# Reading the interface between a nanobody and a DinB-like protein

The starting design is a 120-residue nanobody (VHH) set against helices and adjoining loops of a bacterial DinB-like domain-containing protein. All structures and binding effects described here are computed by a model rather than measured.

Target sequence: MKIPAIKKLVETQSIEALREAEEQLINEETPSFEIEGADEGEQLTHVFGAIWILNHMGDHNVDFKTALREFTQKVRISIN

Starting nanobody: EVQLVESGGGVVQPGGSLRLSCAASGFTWDTLFSYWYRQAAGIERELIARISRKGYTKYVDSVKGRFTISRDNSENTMYLQMNSLRAEDTGLYYCAKFFFNFFLFFAYIWGQGTLVTVSS

Residues are numbered sequentially along each chain, not by an antibody scheme. Edits are always in the binder, and target residues are identified as such.

Much of the nanobody faces an acidic surface. In CDR1, F33 lies against target E40, while Y35 spans target D39, E40 and G41. Framework residues Y37 and L47 also meet target D39. In CDR2, R50 forms salt bridges with target E28 and E40, K58 pairs with that same E40, and S52 and Y56 contact that same E28. CDR3 places F98 on target G41 and L44, F105 and F106 on target F48, and Y108 along target D39, G41 and E42.

Each variant is made from, and compared with, the best design so far, called the reference.

## 1. F98L

F98 in CDR3 rests its ring against target G41 and L44. Replacing it with leucine is predicted to be deleterious, so the starting design remains the reference.

The variant cannot be placed reliably on the target, leaving no new contacts to interpret. Leucine is still hydrophobic, but it may cover the exposed backbone of a glycine less well than a broad, flat ring does.

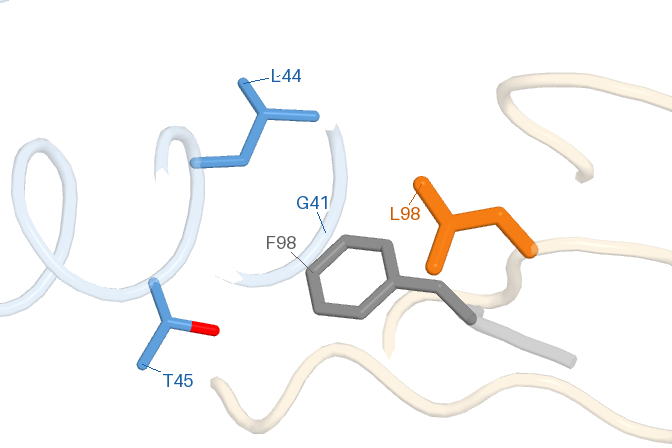
F98L near target G41, L44 and T45, with the old side chain in gray, the new one in orange and target residues in blue. In every panel, a dashed line is a polar contact in that particular model; the description keeps to bonds found in a majority of the models.

## 2. R50Y

R50 in CDR2 bridges the negative charges of target E28 and E40. Tyrosine here is predicted to be strongly deleterious, and arginine stays.

No dependable binding pose emerges. The likely cause is the loss of positive charge, since a tyrosine can hydrogen-bond to a carboxylate but cannot offset its charge.

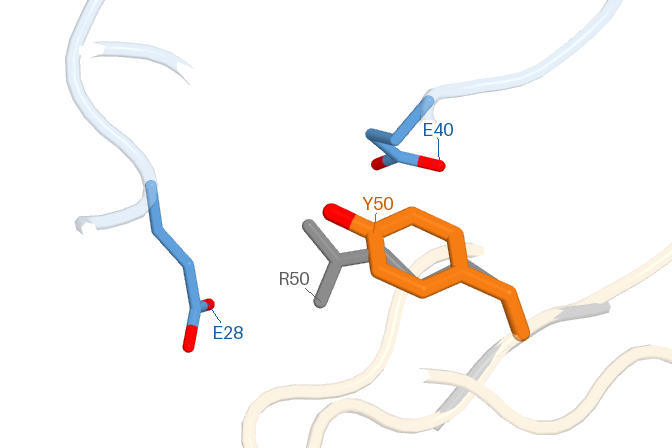
R50Y beside target E28 and E40, with the variant superimposed on the earlier design's pose.

## 3. I109T

I109, at the end of CDR3, has no persistent contact with the target. The change to threonine is predicted to be neutral and is not kept.

Threonine finds no lasting partner either. A position away from the contacts can plausibly accept either of these β-branched side chains, whatever their polarity.

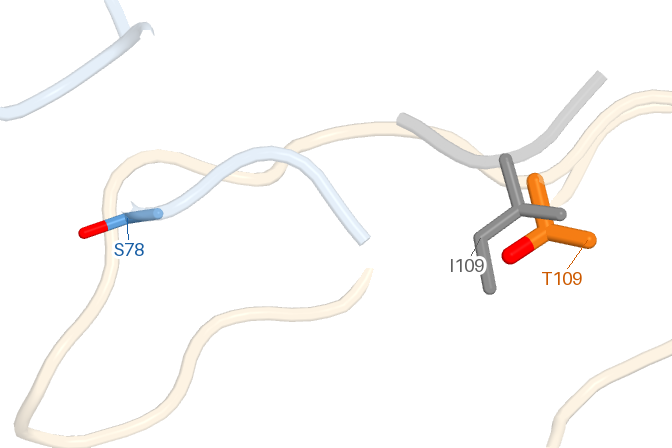
I109T shown with target S78.

## 4. F106Y

F106 in CDR3 leans on target F48. Adding a hydroxyl to its ring is predicted to be strongly beneficial, and this variant becomes the reference.

Y106 keeps the contact with target F48, also lies against target E22 and L44, and hydrogen-bonds to that glutamate. Its binder neighbor F105 gains contacts with target F71 and V75. Tyrosine probably suits this spot because a hydrophobic patch borders a carboxylate, giving both ring and hydroxyl a partner.

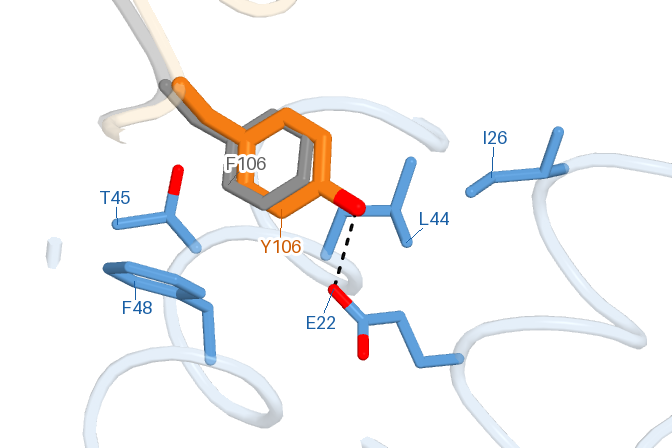
F106Y among target E22, I26, L44, T45 and F48.

## 5. K54R

K54 in CDR2 only grazes target N27 and E28. With arginine in its place, the predicted effect is neutral, and the reference keeps lysine.

Arginine makes the same marginal contact. In this setting, exchanging one positive side chain for another appears to add nothing.

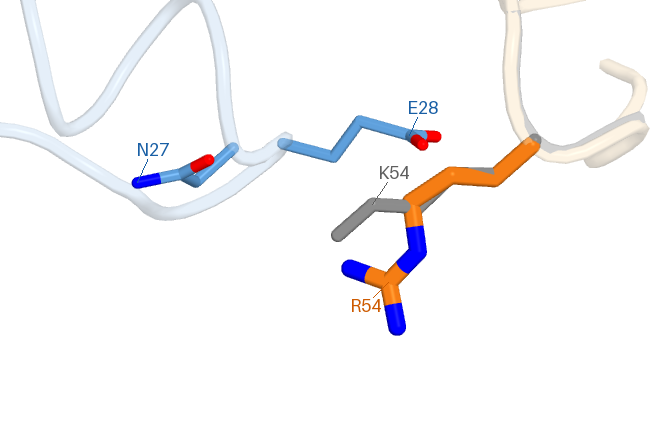
K54R near target N27 and E28.

## 6. Y56N

Y56 in CDR2 lies against target E28. The smaller asparagine is predicted to be beneficial, so Y56N joins F106Y in the reference.

N56 still touches target E28 and now hydrogen-bonds to it. Its short amide probably puts a donor at a better distance from the carboxylate than the long tyrosine can.

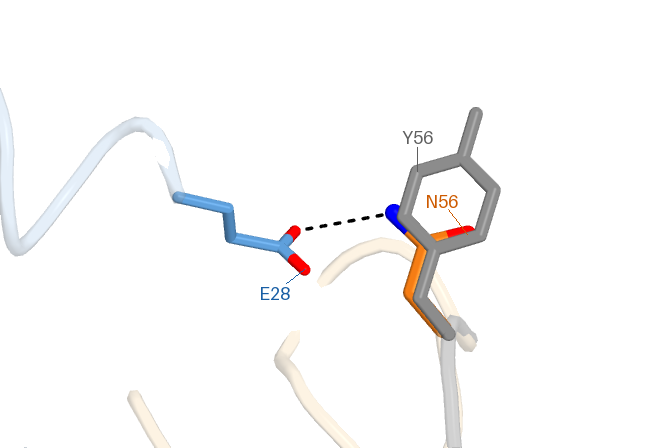
Y56N beside target E28.

## 7. Y35K

Y35 in CDR1 rests on target D39 and hydrogen-bonds to target E40 and to the backbone of target E40 and G41. Lysine is predicted to be strongly deleterious here and is discarded.

The variant's placement is too uncertain to yield contacts. A positive charge might seem suited to these acidic neighbors, but lysine presumably cannot reproduce a rigid ring holding a hydroxyl against the backbone.

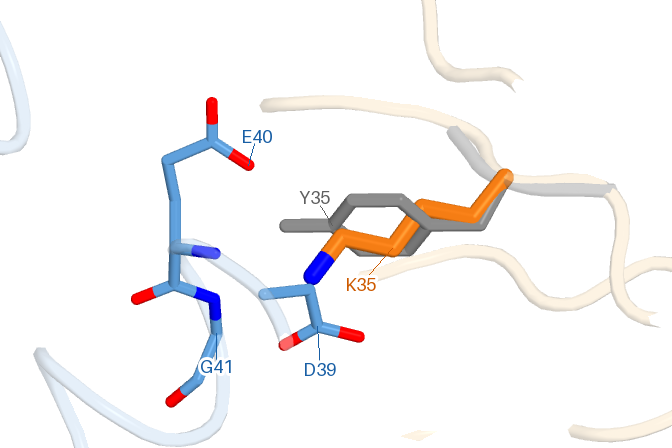
Y35K with target D39, E40 and G41, the variant overlaid on the earlier design's pose.

## 8. R50Y/L104I

R50 forms salt bridges with target E28 and E40, whereas L104 in CDR3 merely brushes target F48. Together the edits are predicted to be strongly deleterious, and neither is carried forward.

Y50 touches target E40 without the salt bridges, and I104 skims target K74. Binder F33 gains contacts with target G41 and L44, and binder K54 bonds to the backbone of target N27. However, F105 loses contact with target W52, and Y106 no longer lies against target E22. The missing charge is the likelier cause, since R50Y alone has a similar predicted effect in variant 2. The share of L104I is unknown.

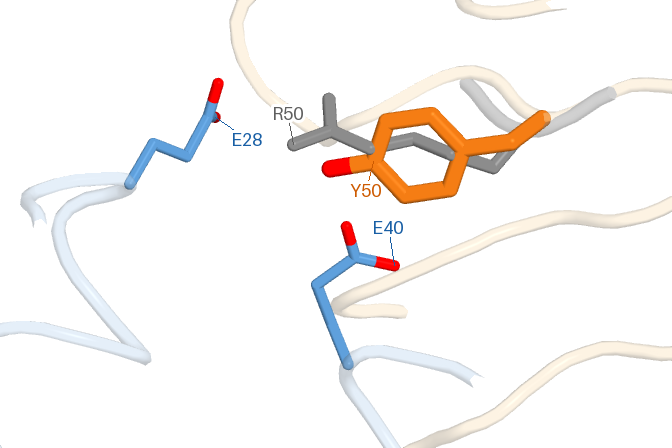
The R50Y edit with target E28 and E40.

## 9. Y106V/Y108H

Y106 links target E22, L44 and F48. Y108 lies on target D39 and G41, hydrogen-bonding to that aspartate and to the backbone of target E42. The double edit is predicted to be deleterious, so both tyrosines stay.

V106 hardly reaches target T45 and F48. H108 keeps the bond to target D39 and touches target D39, G41 and E42, but lacks the backbone bond. Either shortened side chain could contribute, and this variant does not separate them.

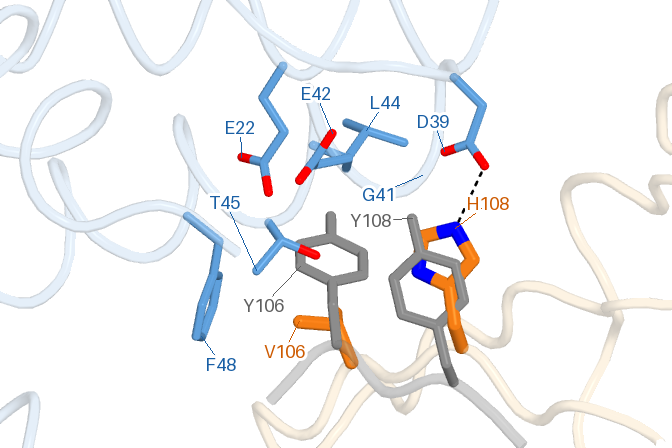
Y106V/Y108H with target E22, D39, G41, E42, L44, T45 and F48.

## 10. K54R/F100R

K54 sits at the fringe of target N27 and E28, and F100 in CDR3 makes only glancing contact with target F48. This pair is predicted to be beneficial, and both arginines enter the reference.

R54 now lies against target N27 and hydrogen-bonds to its side chain and backbone. R100 forms a salt bridge with target E22, and binder N101 gains a hydrogen bond to target S78. Trading a little-used ring for a complementary charge is a plausible explanation. Yet F100R is not tested alone, and the neutral K54R variant predates Y56N, so the credit belongs to the pair.

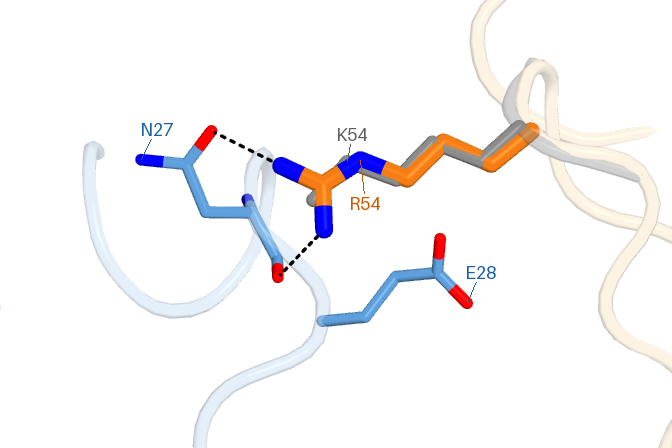
The K54R edit beside target N27 and E28.

## 11. R54K/Y106N

R54 hydrogen-bonds to target N27, while Y106 bonds to target E22 and covers target L44 and F48. Changing both is predicted to be strongly deleterious, and the reference stands.

K54 retains only the backbone bond to target N27. N106 leaves the tyrosine's partners for target S78 and I79. Binder N101 and F103 lose their contacts with target S78, which instead bonds to the backbone of binder L104, and binder L32 meets target I26. This suggests that CDR3 rearranges without its tyrosine, although R54K may also contribute.

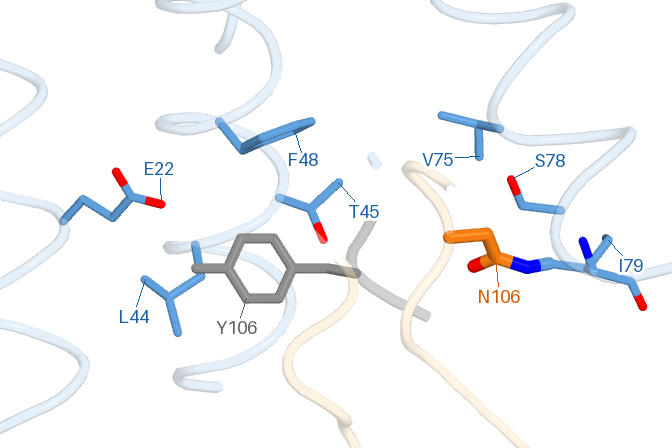
The Y106N edit with target E22, L44, T45, F48, V75, S78 and I79.

## 12. Y106V

Here the only residue changed is Y106, which contacts target E22, L44 and F48. Valine is predicted to be strongly deleterious and is not adopted.

V106 touches only target T45. Again binder N101 and F103 let go of target S78, while binder L32 reaches target I26. Valine has neither the reach nor the hydroxyl of tyrosine. Together with the phenylalanine and asparagine results, this suggests that both features matter and that Y106 helps position the surrounding loop.

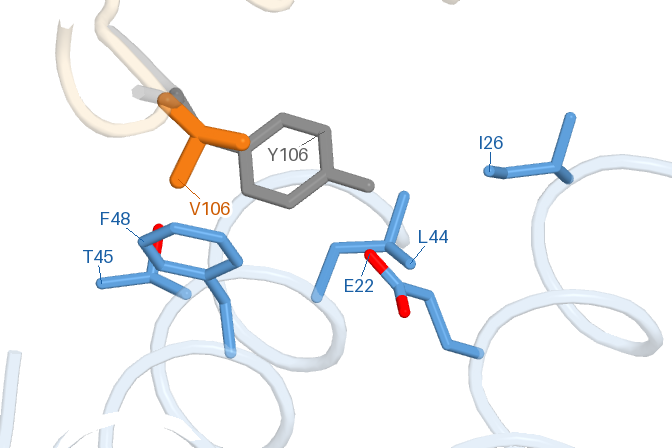
Y106V among target E22, I26, L44, T45 and F48.

## 13. F98Y

F98 covers target G41 and L44. Tyrosine at this position is predicted to be deleterious, so phenylalanine remains.

Y98 preserves those contacts and adds hydrogen bonds to target T45 and to the backbone of target G41 and T45, but binder Y106 loses its contact with target L44. The hydroxyl may crowd Y106, or its bonds may not repay the cost of shedding water. Extra hydrogen bonds do not guarantee better predicted binding.

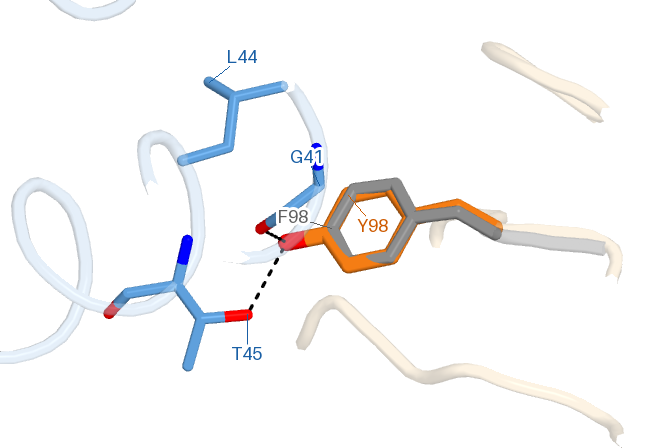
F98Y near target G41, L44 and T45.

## 14. Y108A

Y108 lies across target D39 and G41, with hydrogen bonds to target D39 and the backbone of target E42. Cutting it back to alanine is predicted to be deleterious, and the edit is dropped.

A108 maintains no contact with the target. A methyl group is probably too short to replace the ring's packing, and it cannot hydrogen-bond.

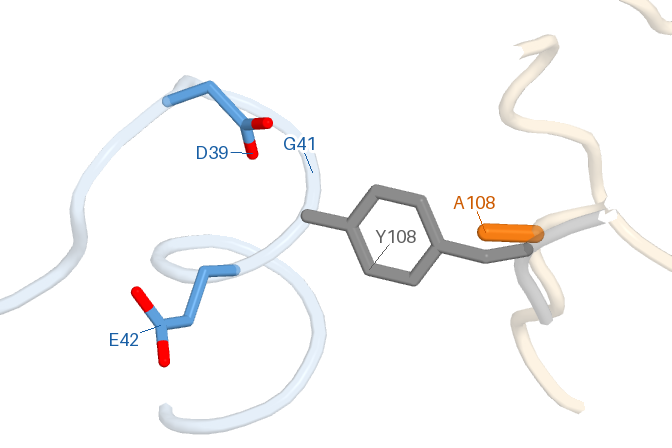
Y108A with target D39, G41 and E42.

## 15. Y35K

This edit returns in a reference that now carries R54 and R100, with Y35 still engaging target D39, E40 and G41. Once more it is predicted to be strongly deleterious, and tyrosine stays.

K35 has no stable target partner. Binder Y37 also loses its bond to target D39, and binder R50 and N56 lose their packing against target E40 and E28, respectively. Y35 therefore seems to help seat its neighbors on the acidic surface.

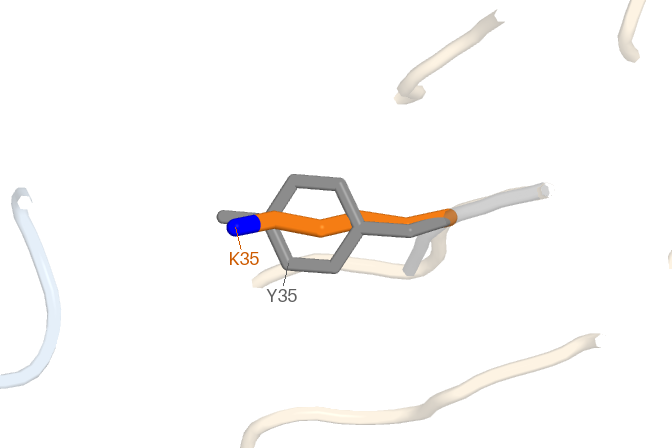
Y35K with the old binder superimposed on the new pose, where no target residue is near enough to be drawn.

## 16. Y35H

Histidine replaces the ring of Y35, which sits on target D39 and bonds to target E40 and G41. The predicted effect is strongly deleterious, leaving the reference unchanged.

H35 holds no lasting contact. Binder R50 and Y108 lose their packing on target E40 and D39, respectively, and binder N101 loses its bond to the backbone of target S78. A polar ring is apparently not enough, probably because histidine falls short of where the tyrosine hydroxyl reaches.

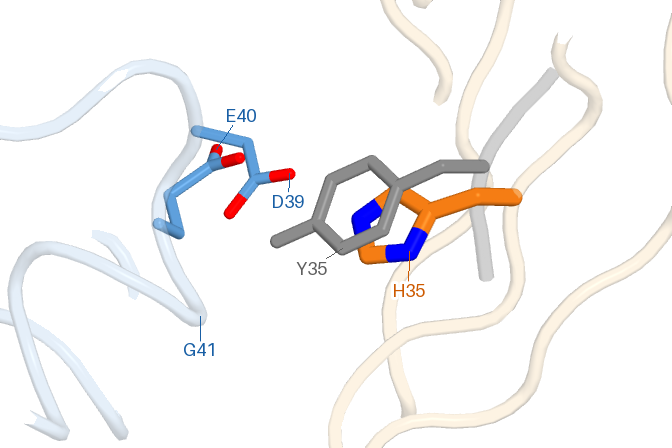
Y35H with target D39, E40 and G41.

## 17. N56S

N56 both touches and hydrogen-bonds to target E28. Serine is predicted to be neutral, and the reference keeps asparagine.

S56 gives up the packing but preserves the hydrogen bond. Since tyrosine offers packing alone and fares worse than asparagine, the bond seems to be the useful feature here.

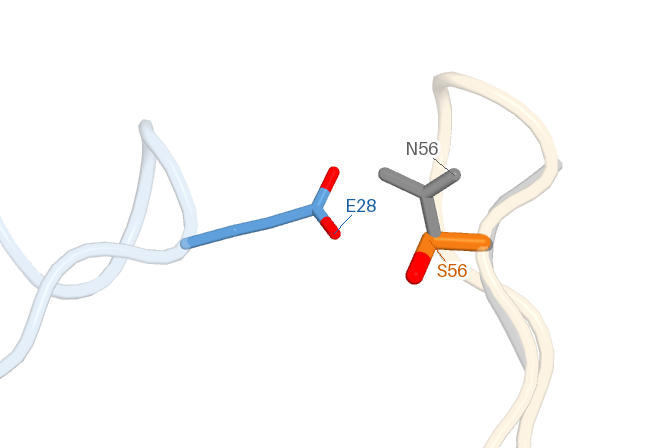
N56S beside target E28.

## The resulting design

The best design overall is variant 10, which carries K54R/Y56N/F100R/F106Y relative to the start. Together these edits are predicted to be strongly beneficial, and the interface is modelled with confidence.

Final nanobody: EVQLVESGGGVVQPGGSLRLSCAASGFTWDTLFSYWYRQAAGIERELIARISRRGNTKYVDSVKGRFTISRDNSENTMYLQMNSLRAEDTGLYYCAKFFRNFFLFYAYIWGQGTLVTVSS

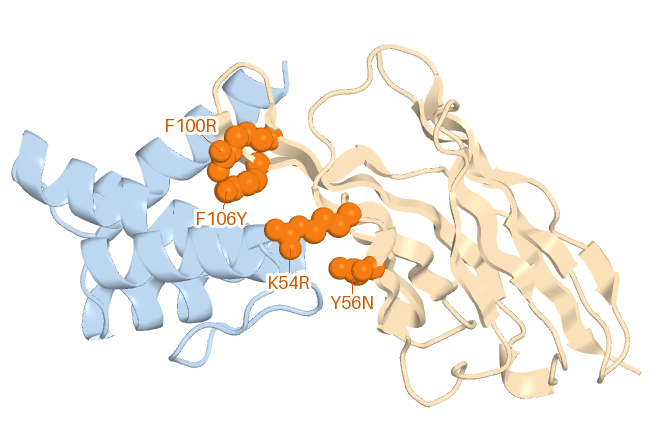
The whole final complex, with the target in pale blue, the binder in pale orange and the side chains that differ from the start as orange spheres.

## What this target wants from a binder

Around target E28, D39 and E40, the predictions favor positive charge and well-placed hydrogen bonds. That means arginine at binder position 50, tyrosines at 35 and 108, and a small polar residue such as asparagine or serine at 56.

On the more hydrophobic surface around target L44 and F48, they favor aromatic rings. Binder position 98 does best with phenylalanine, while 106 does best with tyrosine, whose hydroxyl reaches target E22. Binder F105 extends this surface toward target F71 and V75, although no variant tests it. At the edges, arginines at binder positions 54 and 100 are favored as a pair, meeting target N27 and E22.

The predictions argue against removing the charge at binder position 50, replacing the rings at 35, 98, 106 or 108 with smaller side chains, and adding a hydroxyl at 98. They also disfavor lysine at 35: even on an acidic surface, a positive charge is not expected to substitute for a side chain that fits.